# Antibody variants against a helical site on a Roseburia DUF2508 protein

A tyrosine projected from a helix at the modelled binding site of a DUF2508 family protein from Roseburia, offering a ring for packing and a hydroxyl for hydrogen bonding. The site also included leucines, alanines and a cluster of charged residues. Variants of an antibody Fv were compared against this surface. All structures and outcomes described here were computed predictions, and none was measured in an experiment.

Target sequence: MFRFFQPEKTNDAHYTVLMNDLHQTAQDLQDAYRNLENVIDPDMIDCCIYELYSVQMRYKFLLASIKKIEDSYTKNPLEVSKS

Starting Fv: VH: EVQLVQSGAEVKKPGESLKISCKGSGYNFTLRSIGWVRQMPGKGLEWMGDIEPLISLTTYSEKFKVQVTISADKSISTAYLQWSSLKASDTAMYYCARLEDDYGGYPHEVFDYWGQGTLVTVSS VL: DIVMTQTPLSLSVTPGQPASISCRSSQSLLHSDGNTYLHWYLQKPGQSPQLLIYKVSNRFSGVPDRFSGSGSGTDFTLKISRVEAEDVGVYYCSQTAGDPLTFGQGTKVEIK

Co-folded model of the target and the binder:
Amino acid sequence: MFRFFQPEKTNDAHYTVLMNDLHQTAQDLQDAYRNLENVIDPDMIDCCIYELYSVQMRYKFLLASIKKIEDSYTKNPLEVSKS
Amino acid sequence: EVQLVQSGAEVKKPGESLKISCKGSGYNFTLRSIGWVRQMPGKGLEWMGDIEPLISLTTYSEKFKVQVTISADKSISTAYLQWSSLKASDTAMYYCARLEDDYGGYPHEVFDYWGQGTLVTVSS
Amino acid sequence: DIVMTQTPLSLSVTPGQPASISCRSSQSLLHSDGNTYLHWYLQKPGQSPQLLIYKVSNRFSGVPDRFSGSGSGTDFTLKISRVEAEDVGVYYCSQTAGDPLTFGQGTKVEIK
Repeated sequence: MFRFFQPEKTNDAHYTVLMNDLHQTAQDLQDAYRNLENVIDPDMIDCCIYELYSVQMRYKFLLASIKKIEDSYTKNPLEVSKS
Repeated sequence: EVQLVQSGAEVKKPGESLKISCKGSGYNFTLRSIGWVRQMPGKGLEWMGDIEPLISLTTYSEKFKVQVTISADKSISTAYLQWSSLKASDTAMYYCARLEDDYGGYPHEVFDYWGQGTLVTVSS
Repeated sequence: DIVMTQTPLSLSVTPGQPASISCRSSQSLLHSDGNTYLHWYLQKPGQSPQLLIYKVSNRFSGVPDRFSGSGSGTDFTLKISRVEAEDVGVYYCSQTAGDPLTFGQGTKVEIK
């Protein structure tokens, strides 16, 4: 129902920002894996691990946030008057 | 509605290659992993592996990792299961299923929606 | 591998009567995040498996409330309060607490 989804433009803009951030974070995650795979210096290994963990947490947050928005899209759209 | 539609039944000879497909619709395909499950005739379910399409991350069961290749094409919302050389022992029903979690970040998920299955028969 | 053992392997039930299926894991399914990753699936004759219960006791969307799950650690139970004809099929427990993901061997439920 459009009325319950009245901030639809706000949700669409928010969704677009999150999707762009997700795609960038997916790339950062691949880069973090590659950096960890290639590192030799023991102190840099720890740095790469912390970076990987940070990016993983951001990836998971973005993915969960986007899934929640998408789940709201798939709820009964025929319930135009439902609140 | 979430649907997973698999390619049709296959009858093959030993040594032949095969690639079966699983097309997802009704959701953003790249946001959930697809797993493959084997069911041999009259037997139970066996997890073969899965793929996270956004980052092309595949995880294989140790039993299957040298026998099959799992892949996906995000542009057409399709996951694949592929053999380079089939054996008679590959005769089975193959299901794809969507993996879902509550996004607490746990790497193993539950299969919430399943494809209809692809029967692969390998015989001389 | 975490071995999932179901009992019984076969069950004949009079319509309207309760049914109970046991699933035991070789290791605890309690994850460090506090969740217990034990799930139940039903494969009706000629059909794909379908999710019934996830994380021990949560019914999946559209699953009737006559289905309930319980248990902890290594011992789990699926109960059907009153079996209906549409409930026939093979029930599988499954775990995602450890790598690899594993299934129980299945429990076939039939109507007498």

HC and LC denote the antibody's heavy and light chains, numbered sequentially along each chain as shown. Each candidate was made from the incumbent, the best design up to that point, and compared with it.

## CDR-H1 and CDR-H3 around target K67

The first candidate carried HC R32K+D102W. In CDR-H1, HC R32 formed salt bridges with target E70 and D71 while lying against the like-charged K67. HC D102, in CDR-H3, had no consistent contact with the target.

The calculation disfavored the pair, and the starting design was kept. No reliable pose emerged, so the new contacts could not be read. A lysine may have been unable to span both acidic residues, or the tryptophan may have crowded its loop, but the two effects were not separated.

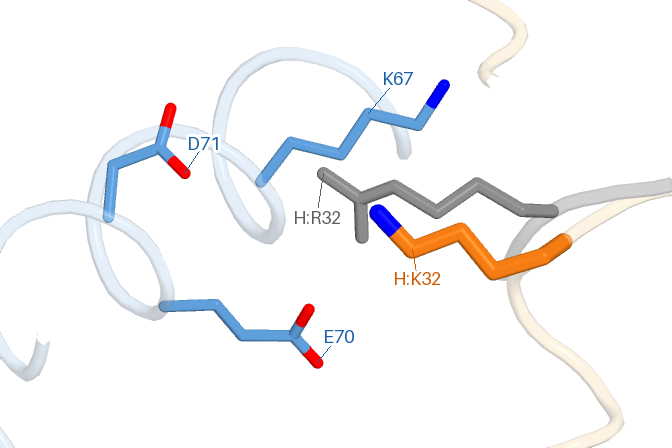
HC R32K beside target K67, E70 and D71, with the old side chain in gray, the new one in orange and target residues in blue. The close-ups each come from a single predicted structure, whose polar contacts are dashed; only those that persist from model to model count as bonds in the text.

HC Y103S replaced a CDR-H3 ring that rested on target L63, A64 and K67 with a small polar side chain. Predicted binding was about the same, and the mutation was not adopted. The serine made no stable contact, and the antibody shifted on the target. Either the ring contributed little on balance or the altered pose made up for its loss.

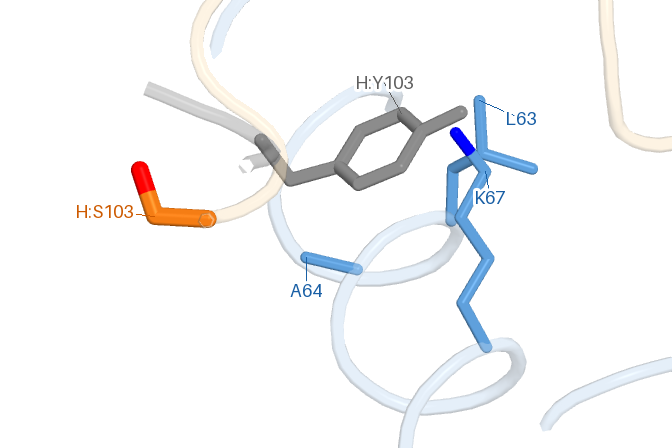
HC Y103S with target L63, A64 and K67.

HC L31Y+I55F exchanged two aliphatic side chains for aromatic ones. HC L31 touched target L63 and E70. HC I55, in CDR-H2, lay against target A26 and Y59 and made a backbone hydrogen bond to Q30.

This candidate was expected to be a weaker binder and was set aside. It could not be placed on the target with confidence. One or both rings may have been too large for the available space.

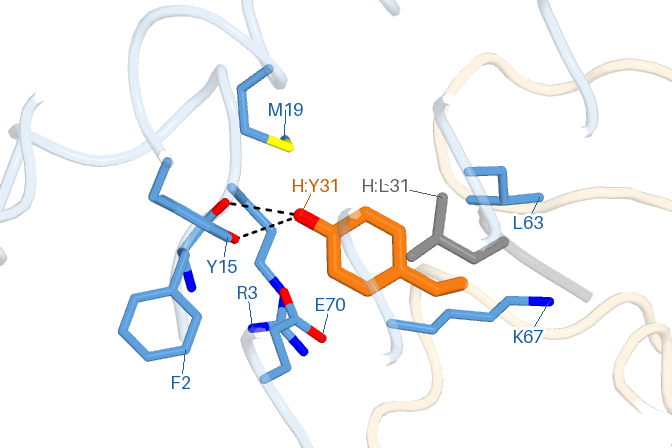
HC L31Y among target residues including Y15, M19, L63, K67 and E70.

HC N28T+R32Y altered both an asparagine that hydrogen-bonded to target E70 and the arginine that paired with E70 and D71 next to K67. The calculation favored this candidate, which became the incumbent.

HC T28 kept the hydrogen bond to target E70, and HC Y32 lay against K67 without the former salt bridges. As the pose shifted, HC L54 gained contact with target H23, while HC E100 lost its salt bridge to target K67. A neutral ring can cover the hydrocarbon portion of a lysine without repelling its charge, which plausibly helped. The threonine or the new pose could also have contributed.

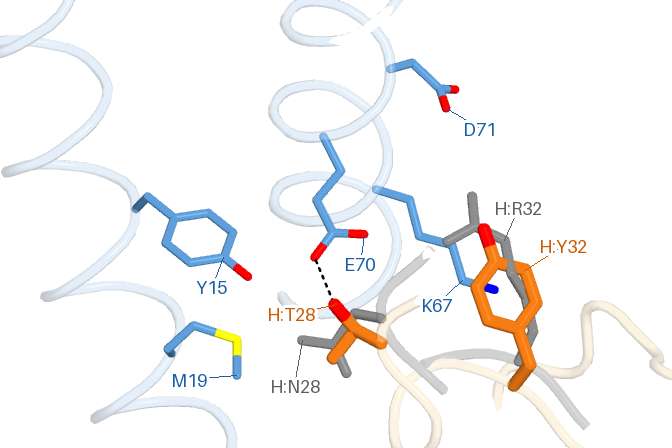
HC N28T+R32Y with target Y15, M19, K67, E70 and D71.

## CDR-H2 and target Y59

HC L54G+I55F changed adjacent hydrophobic residues in CDR-H2. In the incumbent, HC L54 sat against target L22, H23, A26 and Y59. HC I55 contacted target A26, L29 and Y59 and retained its backbone hydrogen bond to Q30.

A much weaker binder was predicted, and the incumbent stood. The model offered no dependable pose. Glycine would remove the leucine's packing and loosen the loop, and phenylalanine might not fit the neighbouring space, so either mutation could have been responsible.

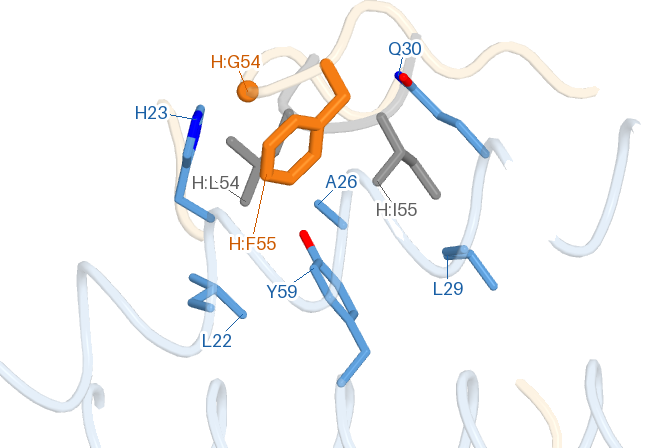
HC L54G+I55F with target L22, H23, A26, L29, Q30 and Y59.

HC E52D shortened, by one methylene group, an acidic side chain that both touched target Y59 and hydrogen-bonded to it. The mutation was favored by the calculation and carried forward. Aspartate made the same kinds of contact, so the contacts alone did not explain the gain. One possibility was that the shorter, less flexible side chain gave up less freedom in holding the tyrosine.

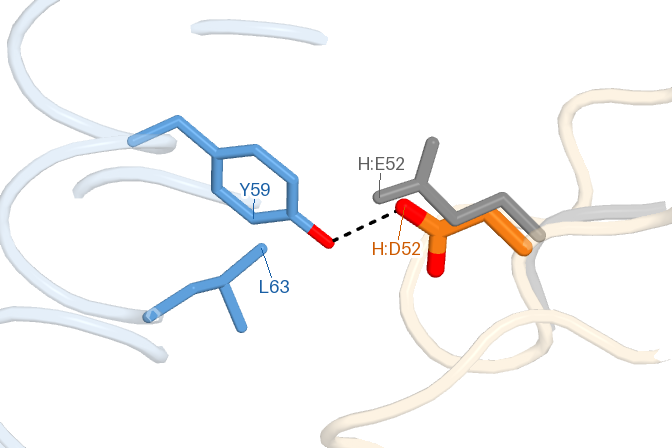
HC E52D with target Y59 and L63.

HC I55F was then examined alone. By this stage the isoleucine was nestled against target A26, L29, Q30 and Y59, with the backbone hydrogen bond to Q30 intact. The calculation strongly disfavored the substitution, and isoleucine was retained.

No trustworthy complex was obtained. Because both side chains are hydrophobic, size and shape were the likelier problem: a broad, rigid ring may not fit where a compact branched chain did. This mutation might also have accounted for the losses in the earlier pairs that contained it, leaving the individual effects of HC L31Y and L54G unknown.

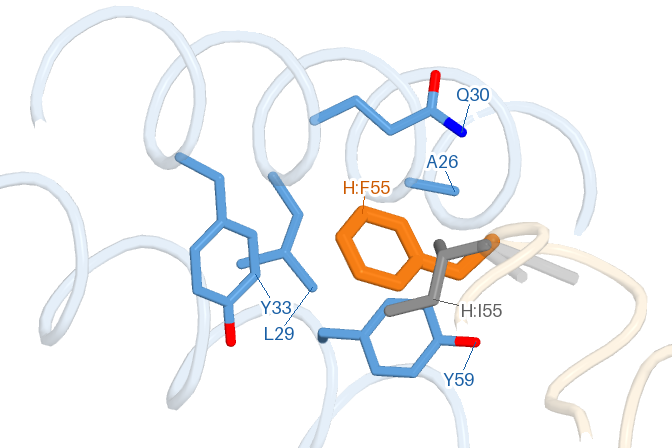
HC I55F with target A26, L29, Q30, Y33 and Y59.

## Target H23 and the adjoining hydrophobic surface

HC T30E+L99V combined a mutation in CDR-H1 with one in CDR-H3. Neither original residue engaged the target consistently. The candidate was expected to be a stronger binder and took over as the incumbent.

HC E30 formed a hydrogen bond to target H23, whereas HC V99 still had no regular target partner. The longer glutamate probably reached a histidine that threonine could not, and its carboxylate is a good acceptor for an imidazole NH. An indirect effect of the valine on CDR-H3 could not be excluded.

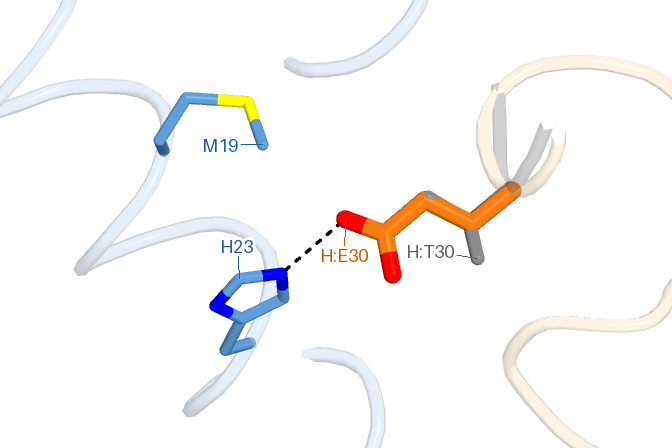
HC T30E with target M19 and H23.

HC E30N+D52F replaced two acidic residues with neutral ones. HC E30 had supplied the hydrogen bond to target H23, and HC D52 had both bonded to and leaned on target Y59. Predicted binding was far weaker, so neither mutation was kept.

The candidate's position on the target was left uncertain. Phenylalanine adds bulk and has no side-chain acceptor for the tyrosine hydroxyl, while asparagine has less reach than glutamate. Both polar interactions may therefore have been lost.

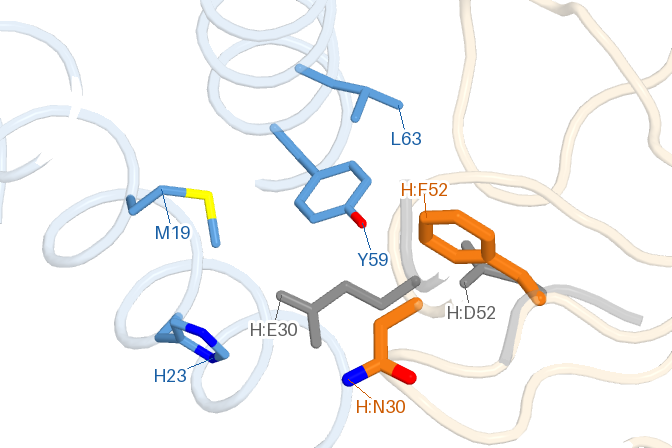
HC E30N+D52F with target M19, H23, Y59 and L63.

HC L54I+I55R moved the branch point of one side chain and made its neighbour long and positively charged. Between them, the original residues covered target L22, H23, A26, L29, Q30 and Y59. This candidate was heavily disfavored by the calculation and was dropped.

In a shifted pose, HC I54 touched only target L22, and HC R55 only target L29. HC D52 lost both its hydrogen bond and its packing with target Y59. HC L31 picked up target M19 but gave up a backbone hydrogen bond to K67. The loop had apparently disengaged from the tyrosine. A charge on this largely nonpolar patch was a likely cause, although the altered branching at HC 54 may also have mattered.

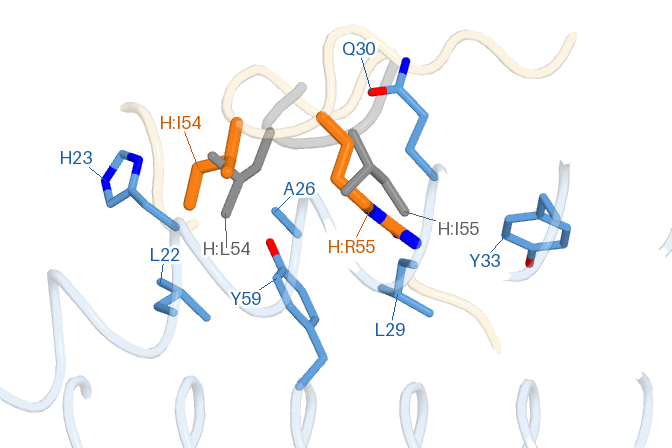
HC L54I+I55R with target residues including L22, A26, L29, Q30 and Y59.

## CDR-L3 and CDR-H3

LC A97S added a hydroxyl to a CDR-L3 residue that had no lasting contact with the target. The calculation was essentially indifferent, and alanine stayed. Serine likewise found no target partner. Elsewhere, HC Y103 came into contact with target K60, without evident benefit.

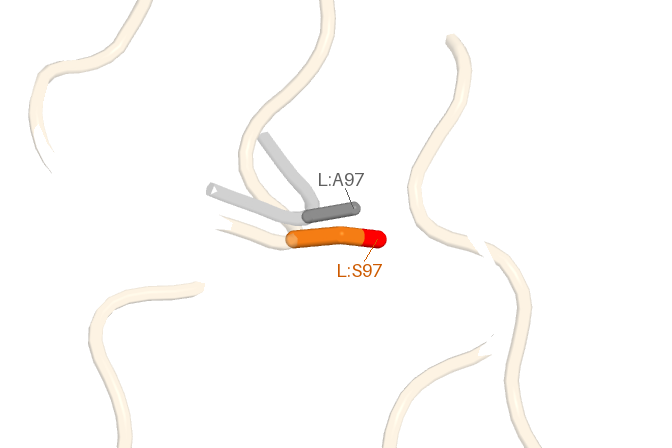
LC A97S, with no target residue near enough to be drawn.

HC D102N removed the charge from a CDR-H3 aspartate that did not regularly touch the target. The candidate was expected to bind about as well as the incumbent, which remained in place. Asparagine was similarly unengaged, suggesting that the charge at this position mattered little.

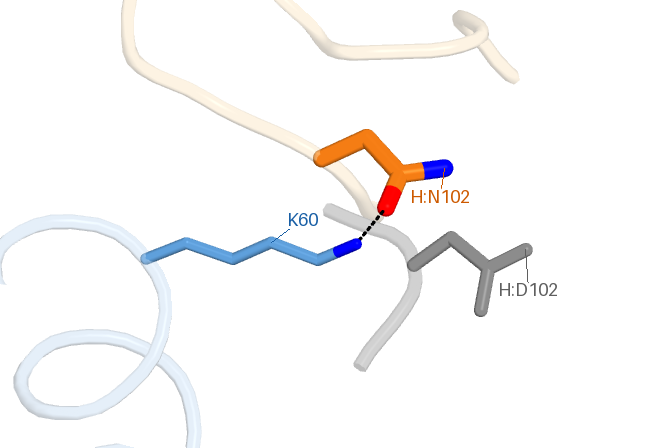
HC D102N near target K60, with the old binder superimposed on the new pose.

## CDR-H1 and the edges of the site

HC E30N, now on its own, replaced the glutamate that hydrogen-bonded to target H23. A weaker binder was predicted, and glutamate was kept.

Asparagine made no persistent contact, just as threonine had made none. This supported the inference that glutamate's length, its charge or both were needed to engage the histidine. The loss was smaller than with HC E30N+D52F on the same incumbent, implying that D52F had carried a penalty of its own.

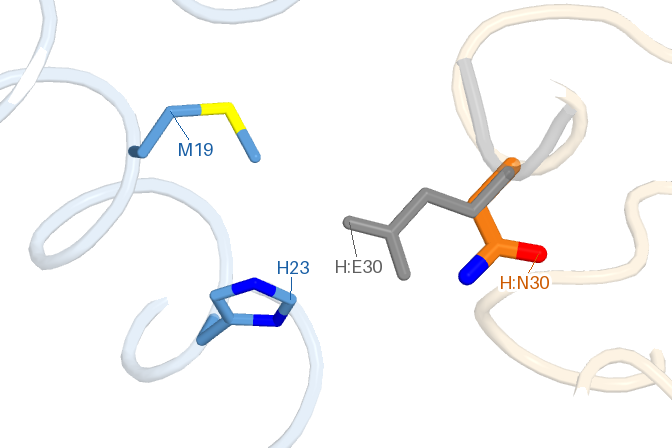
HC E30N with target M19 and H23.

HC L31D put a carboxylate in place of a leucine that rested against target L63 and I66 and made a backbone hydrogen bond to K67. The calculation disfavored it by a wide margin, leaving the incumbent unchanged. No convincing pose was found. Aspartate would probably have had to shed water beside nonpolar side chains while also forfeiting the leucine's packing.

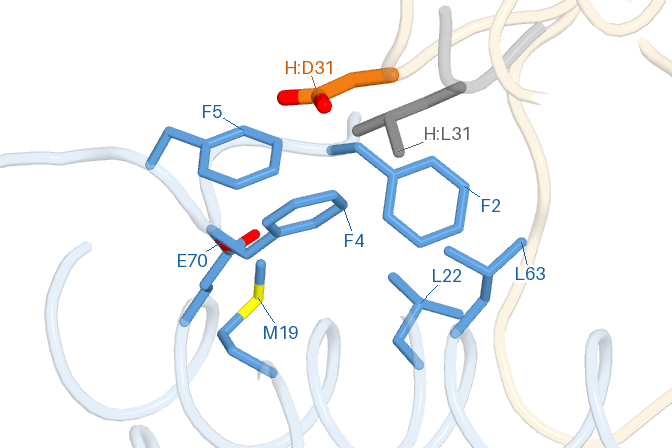
HC L31D among target residues including M19, L22, L63 and E70.

HC Y106H substituted a smaller ring for a CDR-H3 tyrosine that only grazed target K60. Expected binding was practically unchanged, and the mutation was not taken forward. Histidine had no sustained contact, so the glancing interaction with the lysine appeared dispensable.

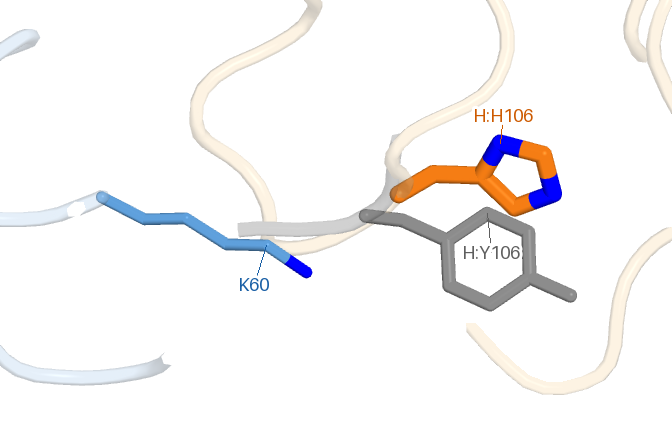
HC Y106H with target K60.

HC R32 and a new aspartate were combined in HC Y32R+L57D. In the incumbent, HC Y32 lay along target K67, and HC L57, in CDR-H2, touched target Y33. The candidate was expected to be a weaker binder and did not displace the incumbent.

HC R32 formed a salt bridge with target D71 but again brought a positive charge close to K67. HC D57 made no stable contact, and HC I55 lost its packing against target Q30. Charge repulsion and reduced CDR-H2 packing were both plausible causes, and their shares could not be assigned.

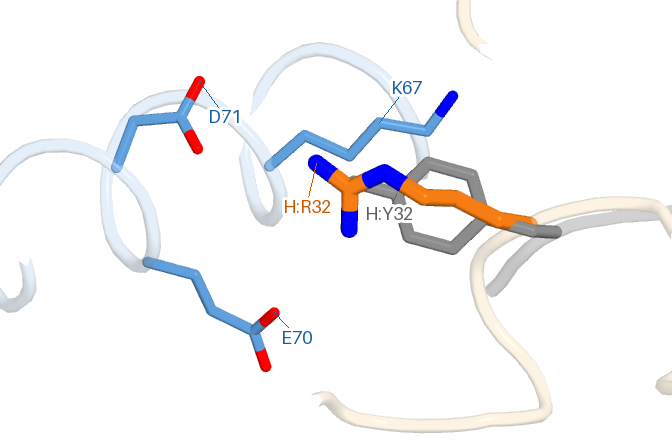
HC Y32R with target K67, E70 and D71.

## The interface as a whole

The best design overall carried HC N28T+T30E+R32Y+E52D+L99V, with the LC unchanged. It was expected to be a much stronger binder than the starting Fv, and its interface was predicted with moderate confidence.

Final Fv: VH: EVQLVQSGAEVKKPGESLKISCKGSGYTFELYSIGWVRQMPGKGLEWMGDIDPLISLTTYSEKFKVQVTISADKSISTAYLQWSSLKASDTAMYYCARVEDDYGGYPHEVFDYWGQGTLVTVSS VL: DIVMTQTPLSLSVTPGQPASISCRSSQSLLHSDGNTYLHWYLQKPGQSPQLLIYKVSNRFSGVPDRFSGSGSGTDFTLKISRVEAEDVGVYYCSQTAGDPLTFGQGTKVEIK

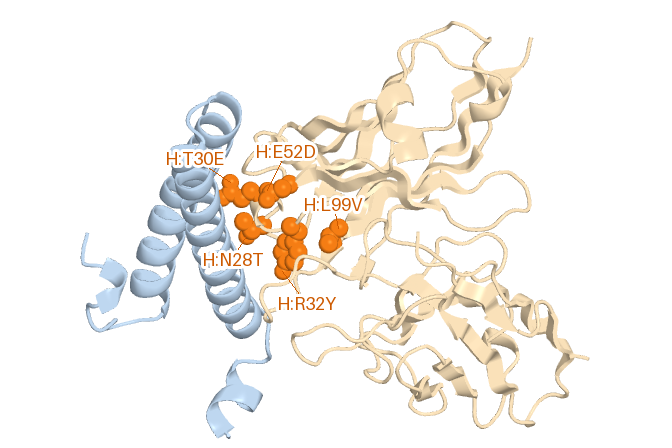
The final complex, with the target in pale blue, the binder in pale orange and side chains that differ from the start as orange spheres.

In this model, CDR-H1 and CDR-H2 carried most of the interface. CDR-H3 added packing between HC Y103 and target A64, a backbone hydrogen bond between HC G105 and target K60, and the salt bridge between HC E100 and target K67, which was present again. Single mutations at HC 102, 103 and 106 and at LC 97 had made little predicted difference.

The predictions favored aliphatic side chains on the nonpolar surface of the target's helices: leucine at HC 31 against target L63 and I66, and leucine and isoleucine at HC 54 and 55 across target L22, A26, L29 and Y59. Around these, they favored hydrogen-bond acceptors of suitable length, with a short aspartate at HC 52 for target Y59 and a longer glutamate at HC 30 for target H23. The preferred design also placed a neutral tyrosine at HC 32 on target K67, threonine at HC 28 by target E70 and leucine at HC 57 on target Y33, although these positions, like HC 54, were varied only in pairs.

The predictions argued most clearly against aspartate at HC 31, phenylalanine at HC 55 and asparagine at HC 30. On the less direct evidence of paired mutations, they also argued against a bulky ring at HC 52, a charge at HC 55 and a positive side chain beside target K67, even one able to form salt bridges nearby.